# Mutating an antibody Fv against a DUF1934 protein

The target is a DUF1934 domain-containing protein from a Halanaerobiaceae bacterium: MKRKIALSIRNEQDFGQDNTDLLEYKTVAFLYKKNEQYYILYPDENYNGARTYIKIQPEEESIIIYRYEPELQQSFRSGRTTTGRLETPYGIFNLEIDTRSLEIDLDKGELVLRYRLYLEGKYICLNYLKISWDIL

The starting antibody Fv is: VH: QVQLVQSGAEVKKPGASVKVSCKASGYNFTSSAIHWVRQAPGQGLEWIGEFKPFSDKANYNEKFKSKATMTVDTSTNTAYMELSSLRSEDTAVYYCASLSLFSASGGLEYWGQGTLVTVSS VL: DIQMTQSPSSLSASVGDRVTITCSASSSIKYLYWYQQKPGKAPKLLIYDASSLQSGVPSRFSGSGSGTDYTFTISSLQPEDIATYYCQQRKNGPSTFGQGTKVEIK

Nothing here has been made or tested; all structures and binding effects are computed. Numbering runs sequentially along each chain.

The starting design surrounds target Tyr90. Heavy-chain His35 hydrogen-bonds to it, while heavy-chain Ala33, Lys52, Pro53, Leu99 and Leu101 pack around it. Light-chain Tyr31 and Arg90 meet the neighbouring target Pro89. Heavy-chain Phe54 and Phe102 rest on a largely hydrophobic patch that includes target Leu86, Phe93, Leu117 and Leu119. Each design is built on, and compared with, the best so far, called the incumbent.

1. In this binder, heavy-chain Glu50→Leu/Ala104→Asp sharply reduces predicted binding. Originally, Glu50 grazes target Tyr90 and Ala104 lies against target Tyr47. The mutant cannot be placed reliably, so its contacts offer no explanation, though a carboxylate may be a poor partner for an aromatic ring. The starting design remains the incumbent.

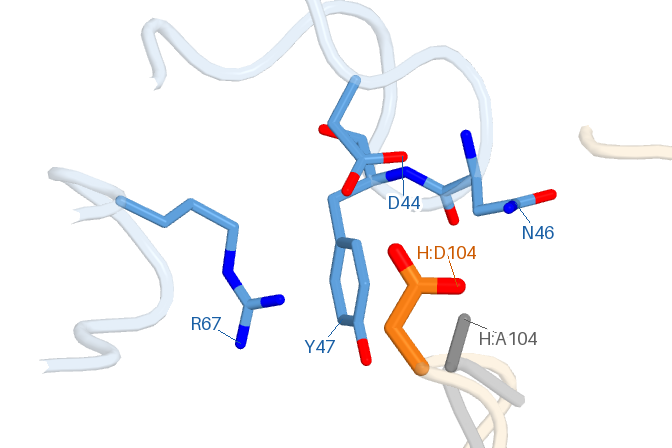
Heavy-chain Ala104→Asp is overlaid on the earlier pose, with the old side chain gray, the new one orange, and target Asp44, Asn46, Tyr47 and Arg67 blue. Throughout, dashed lines are the polar contacts of just the one model drawn; only those that persist from model to model count as bonds in the text.

2. As a result of light-chain Ser51→Leu/Arg90→Gly, predicted affinity roughly holds. Position 51 has no stable contact before or after. Glycine gives up arginine's hydrogen bond to the target Pro89 backbone and its packing against target Pro89 and Tyr90, and heavy-chain His35 loses its hydrogen bond too. The contacts do not explain why this costs so little. Neither mutation is kept.

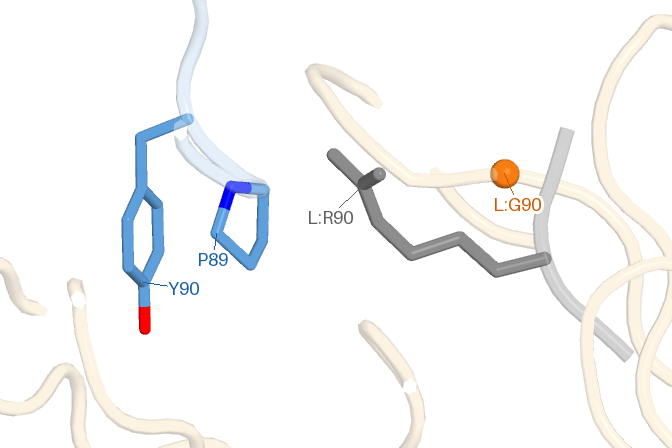
Light-chain Arg90→Gly is shown beside target Pro89 and Tyr90.

3. If this binder is edited by heavy-chain Ser31→Ala, it is expected to bind more strongly. Serine only brushes target Leu119 and Ile124, whereas alanine settles against Ile124. Removing a hydroxyl probably suits these nonpolar neighbours. Contacts around target Tyr90 also shift, adding a hydrogen bond from the heavy-chain Gly106 backbone. This design becomes the incumbent.

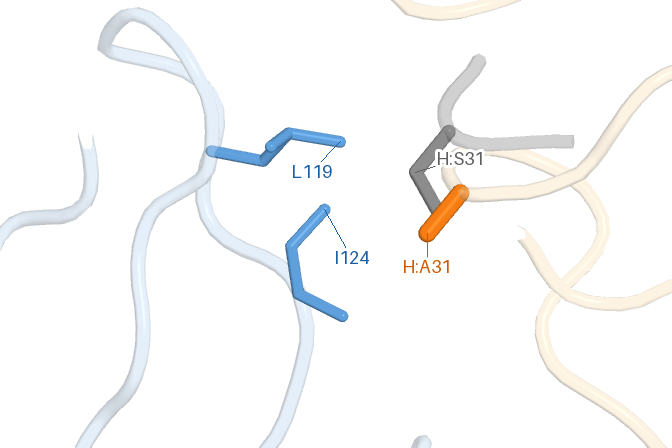
Heavy-chain Ser31→Ala is shown with target Leu119 and Ile124.

4. According to the prediction, heavy-chain Asn28→Leu/light-chain Arg90→Gln makes the binder much worse at holding the target. Leu28 touches target Phe15 and Ile124 but cannot reproduce asparagine's hydrogen bond to the Ile124 backbone. Gln90 bonds to target Tyr90 instead of the Pro89 backbone. Neither change can be blamed separately, and both are dropped.

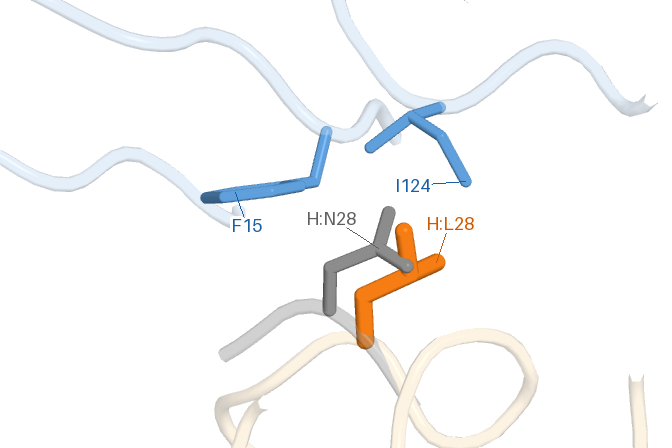
Heavy-chain Asn28→Leu is shown with target Phe15 and Ile124.

5. Once heavy-chain Leu99→Ala/light-chain Tyr48→Leu is introduced, the Fv becomes a weaker binder in the model. Ala99 still reaches target Tyr90, but has less surface to offer. In the light-chain framework, Leu48 loses tyrosine's hydrogen bond to the target Asn46 backbone. Either loss might outweigh the contacts gained elsewhere. The incumbent stays.

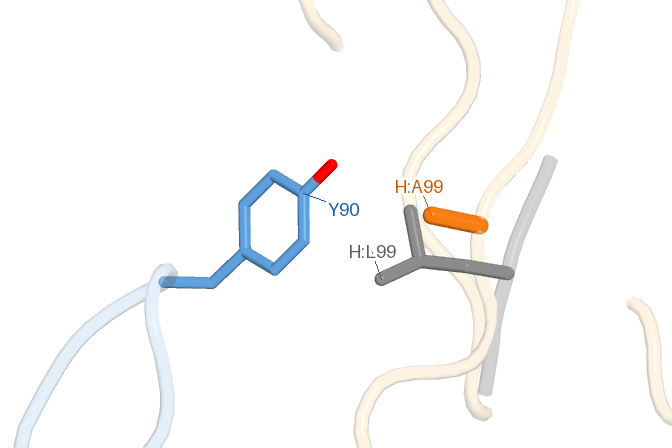
Heavy-chain Leu99→Ala is shown beside target Tyr90.

6. In this binder, heavy-chain Asn28→Thr/His35→Tyr/Phe54→Arg/Phe102→Ile greatly reduces computed binding. In the incumbent, Asn28 and His35 hydrogen-bond to target Ile124 and Tyr90 respectively, and the two phenylalanines cover the hydrophobic patch. No dependable pose emerges for the mutant. Crowding at position 35 and the loss of both rings are plausible causes. All four mutations are discarded.

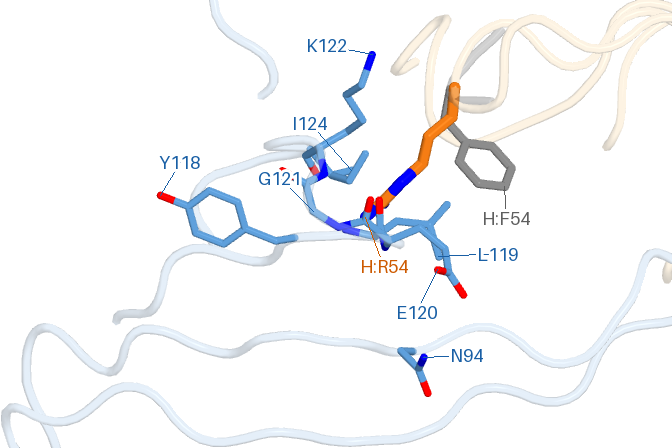
Heavy-chain Phe54→Arg is overlaid on the earlier pose near target Leu119, Glu120 and Lys122.

7. As a result of heavy-chain Lys52→Leu/light-chain Arg90→Tyr, predicted affinity increases. Lys52 only skims target Tyr90 and Phe93, while leucine packs against Tyr90, plausibly covering the ring without burying a charge. The new light-chain tyrosine contacts target Pro89 and Tyr90 but lacks arginine's bond to the backbone. Their contributions cannot be separated, and both enter the incumbent.

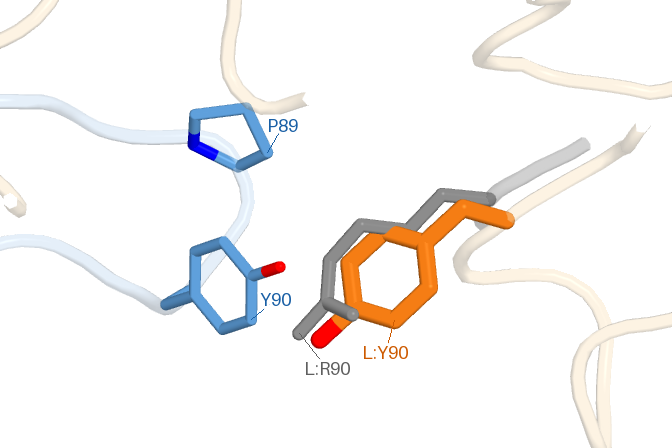
Light-chain Arg90→Tyr is shown with target Pro89 and Tyr90.

8. If this binder is edited by heavy-chain Ser103→Gly/Gly106→Tyr and light-chain Ser52→Arg/Tyr90→Arg, it is predicted to bind more strongly. Heavy-chain position 103 stays at the fringe of target Tyr47. Tyr106, replacing a glycine with little contact, lies against target Thr88 and Pro89 and hydrogen-bonds to the Glu87 backbone. The longer light-chain Arg52 packs against target Asn48, which serine scarcely reaches, and the restored Arg90 regains its bond to target Pro89. Any of these could contribute, and all four carry forward.

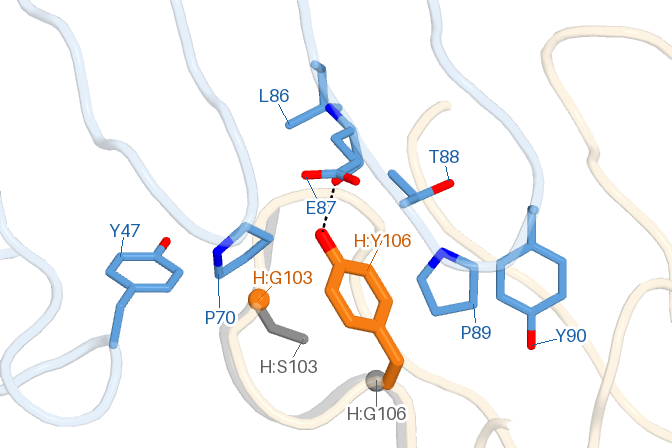
Heavy-chain Gly106→Tyr/Ser103→Gly is shown with target Tyr47, Glu87, Thr88 and Pro89.

9. According to the prediction, heavy-chain Asn28→Ser/Tyr106→Gly makes the binder better at holding the target. Ser28 keeps its contact with target Phe15 but lets go of Ile124, and Gly106 surrenders the tyrosine's packing and hydrogen bond. Meanwhile, heavy-chain framework residues Ser75 and Asn77 gain hydrogen bonds to target Gln17. Smaller side chains may let the Fv seat differently, since the local losses do not explain the gain. This is the new incumbent.

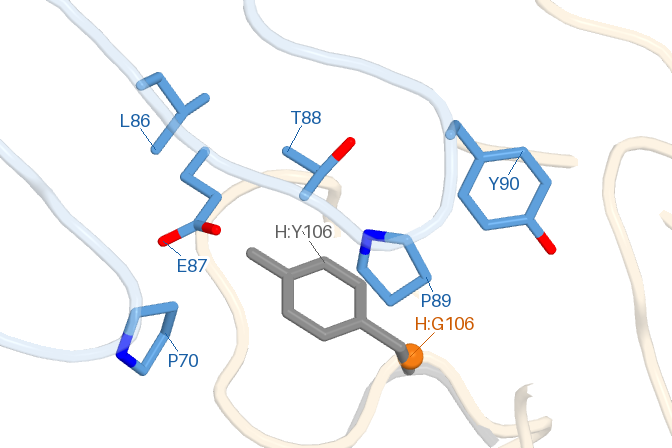
Heavy-chain Tyr106→Gly is shown with target Glu87, Thr88, Pro89 and Tyr90.

10. Once heavy-chain His35→Ala/Glu50→Leu and light-chain Tyr31→Phe/Arg90→Met are introduced, the Fv becomes a far weaker binder in the model. Leu50, Phe31 and Met90 maintain packing on the target's Pro89–Tyr90 loop, but the hydrogen bonds from His35 and Arg90 vanish. Design 2 tolerates losing those bonds, so other changes probably matter, perhaps the replacement of Glu50 or the loss of heavy-chain backbone bonds to target Asn19. The incumbent stands.

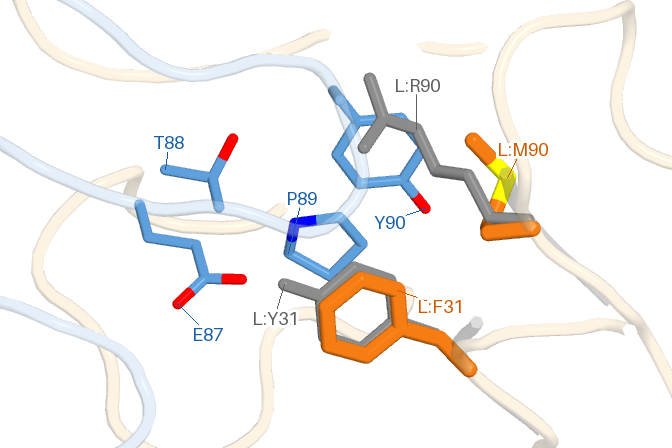
Light-chain Arg90→Met/Tyr31→Phe is shown near target Pro89 and Tyr90, with the old binder overlaid on the new pose.

11. In this binder, heavy-chain Gly106→Gln/light-chain Arg90→His greatly reduces predicted binding. Both new side chains pack against target Pro89, and histidine retains contact with target Tyr90, but arginine's bond to the backbone disappears. Burying polar groups without partners may be costly, although the contacts alone do not account for so large a drop. Neither mutation is kept.

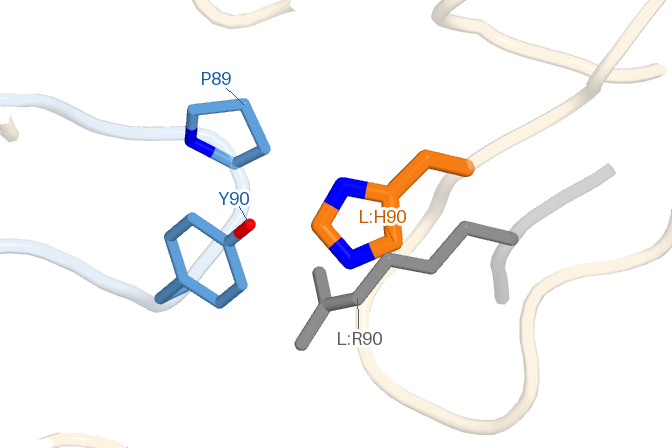
Light-chain Arg90→His is shown beside target Pro89 and Tyr90.

12. As a result of heavy-chain Tyr27→Ile/Glu50→Phe, computed affinity falls steeply. Position 27 loses its backbone hydrogen bond to target Asn19 and now only grazes Asn19 and Asp21. Phe50 contacts target Tyr90, as glutamate does. Contacts with target Gln17, Lys122 and Ile124 are also lost, suggesting a wider shift in fit. The incumbent is unchanged.

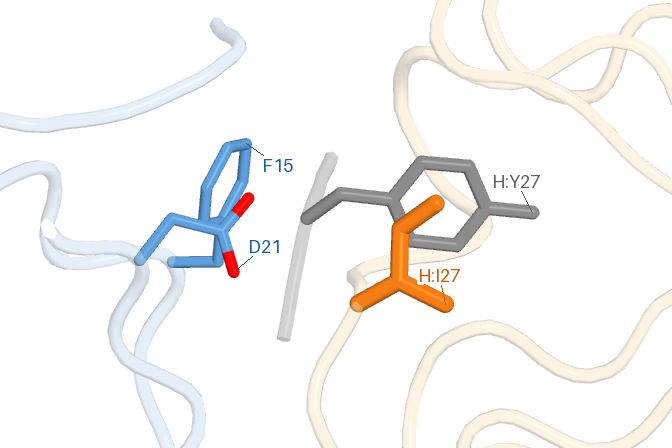
Heavy-chain Tyr27→Ile is shown with target Phe15 and Asp21.

13. If this binder is edited by heavy-chain Gly26→Tyr/Glu50→Ile/Phe102→Asp/Ala104→Ile, it is expected to bind far less strongly. In the incumbent, Gly26 bonds to target Asn19, Glu50 meets target Tyr90, Ala104 meets target Tyr47, and Phe102 covers target Leu86, Leu95 and Leu117. The mutant has no trustworthy pose, but a charged aspartate among leucines is a likely liability. Nothing carries forward.

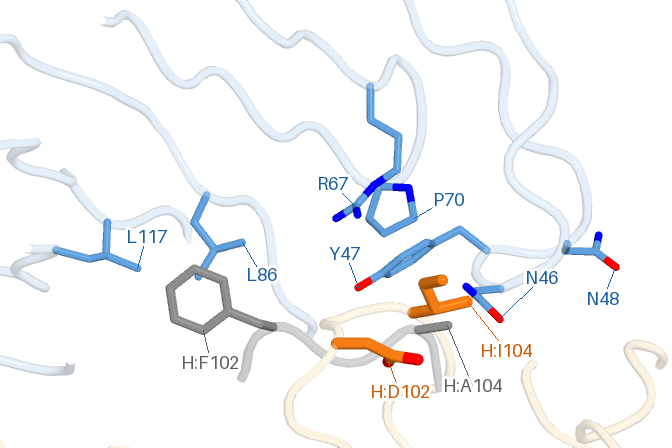
Heavy-chain Phe102→Asp/Ala104→Ile is overlaid on the earlier pose near target Tyr47, Leu86 and Leu117.

14. According to the prediction, heavy-chain Ser28→Trp/Glu50→Ile/Phe102→Met with light-chain Arg90→Ile makes the binder much worse at holding the target. Trp28 and Ile50 retain contact with target Phe15 and Tyr90 respectively. Met102 reaches target Leu86 and Leu117 but misses Leu95, and Ile90 touches target Pro89 without bonding to it. A flexible methionine may fill the leucine patch less well than a ring, though its effect is not isolated. The incumbent stays.

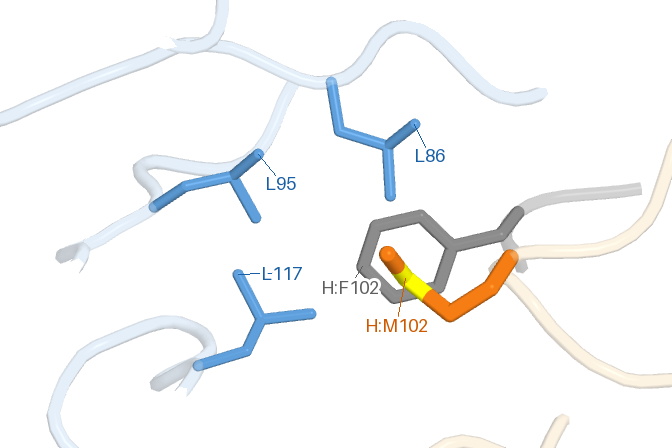
Heavy-chain Phe102→Met is shown with target Leu86, Leu95 and Leu117.

Design 9 is the best overall, with a confidently modelled interface and far better predicted binding than the start. It carries heavy-chain Asn28→Ser/Ser31→Ala/Lys52→Leu/Ser103→Gly and light-chain Ser52→Arg: VH: QVQLVQSGAEVKKPGASVKVSCKASGYSFTASAIHWVRQAPGQGLEWIGEFLPFSDKANYNEKFKSKATMTVDTSTNTAYMELSSLRSEDTAVYYCASLSLFGASGGLEYWGQGTLVTVSS VL: DIQMTQSPSSLSASVGDRVTITCSASSSIKYLYWYQQKPGKAPKLLIYDASRLQSGVPSRFSGSGSGTDYTFTISSLQPEDIATYYCQQRKNGPSTFGQGTKVEIK

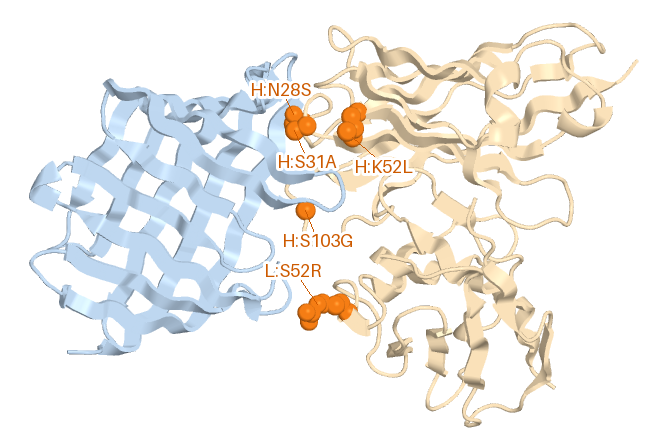
The final complex shows the target in pale blue, the binder in pale orange, and side chains that differ from the start as orange spheres.

The predictions favor enclosing target Pro89 and Tyr90 with mixed chemistry: leucines at heavy-chain 52, 99 and 101, polar heavy-chain His35 and Glu50, and light-chain Tyr31 and Arg90. That arginine is not indispensable, since designs with glycine or tyrosine there hold up. The target's hydrophobic strands appear to suit aromatic rings at heavy-chain 54 and 102, and a small nonpolar residue at heavy-chain 31, the only gain traced to a single mutation. At the edges, the favored design hydrogen-bonds to target Gln17 and Asn19 and reaches target Asn48 with light-chain Arg52.

The predictions argue against replacing either phenylalanine or His35, shortening Leu99, enlarging heavy-chain Ala104, or making heavy-chain position 50 hydrophobic. Each of these warnings rests on combined mutations, so each is a pattern to weigh and not an established cause.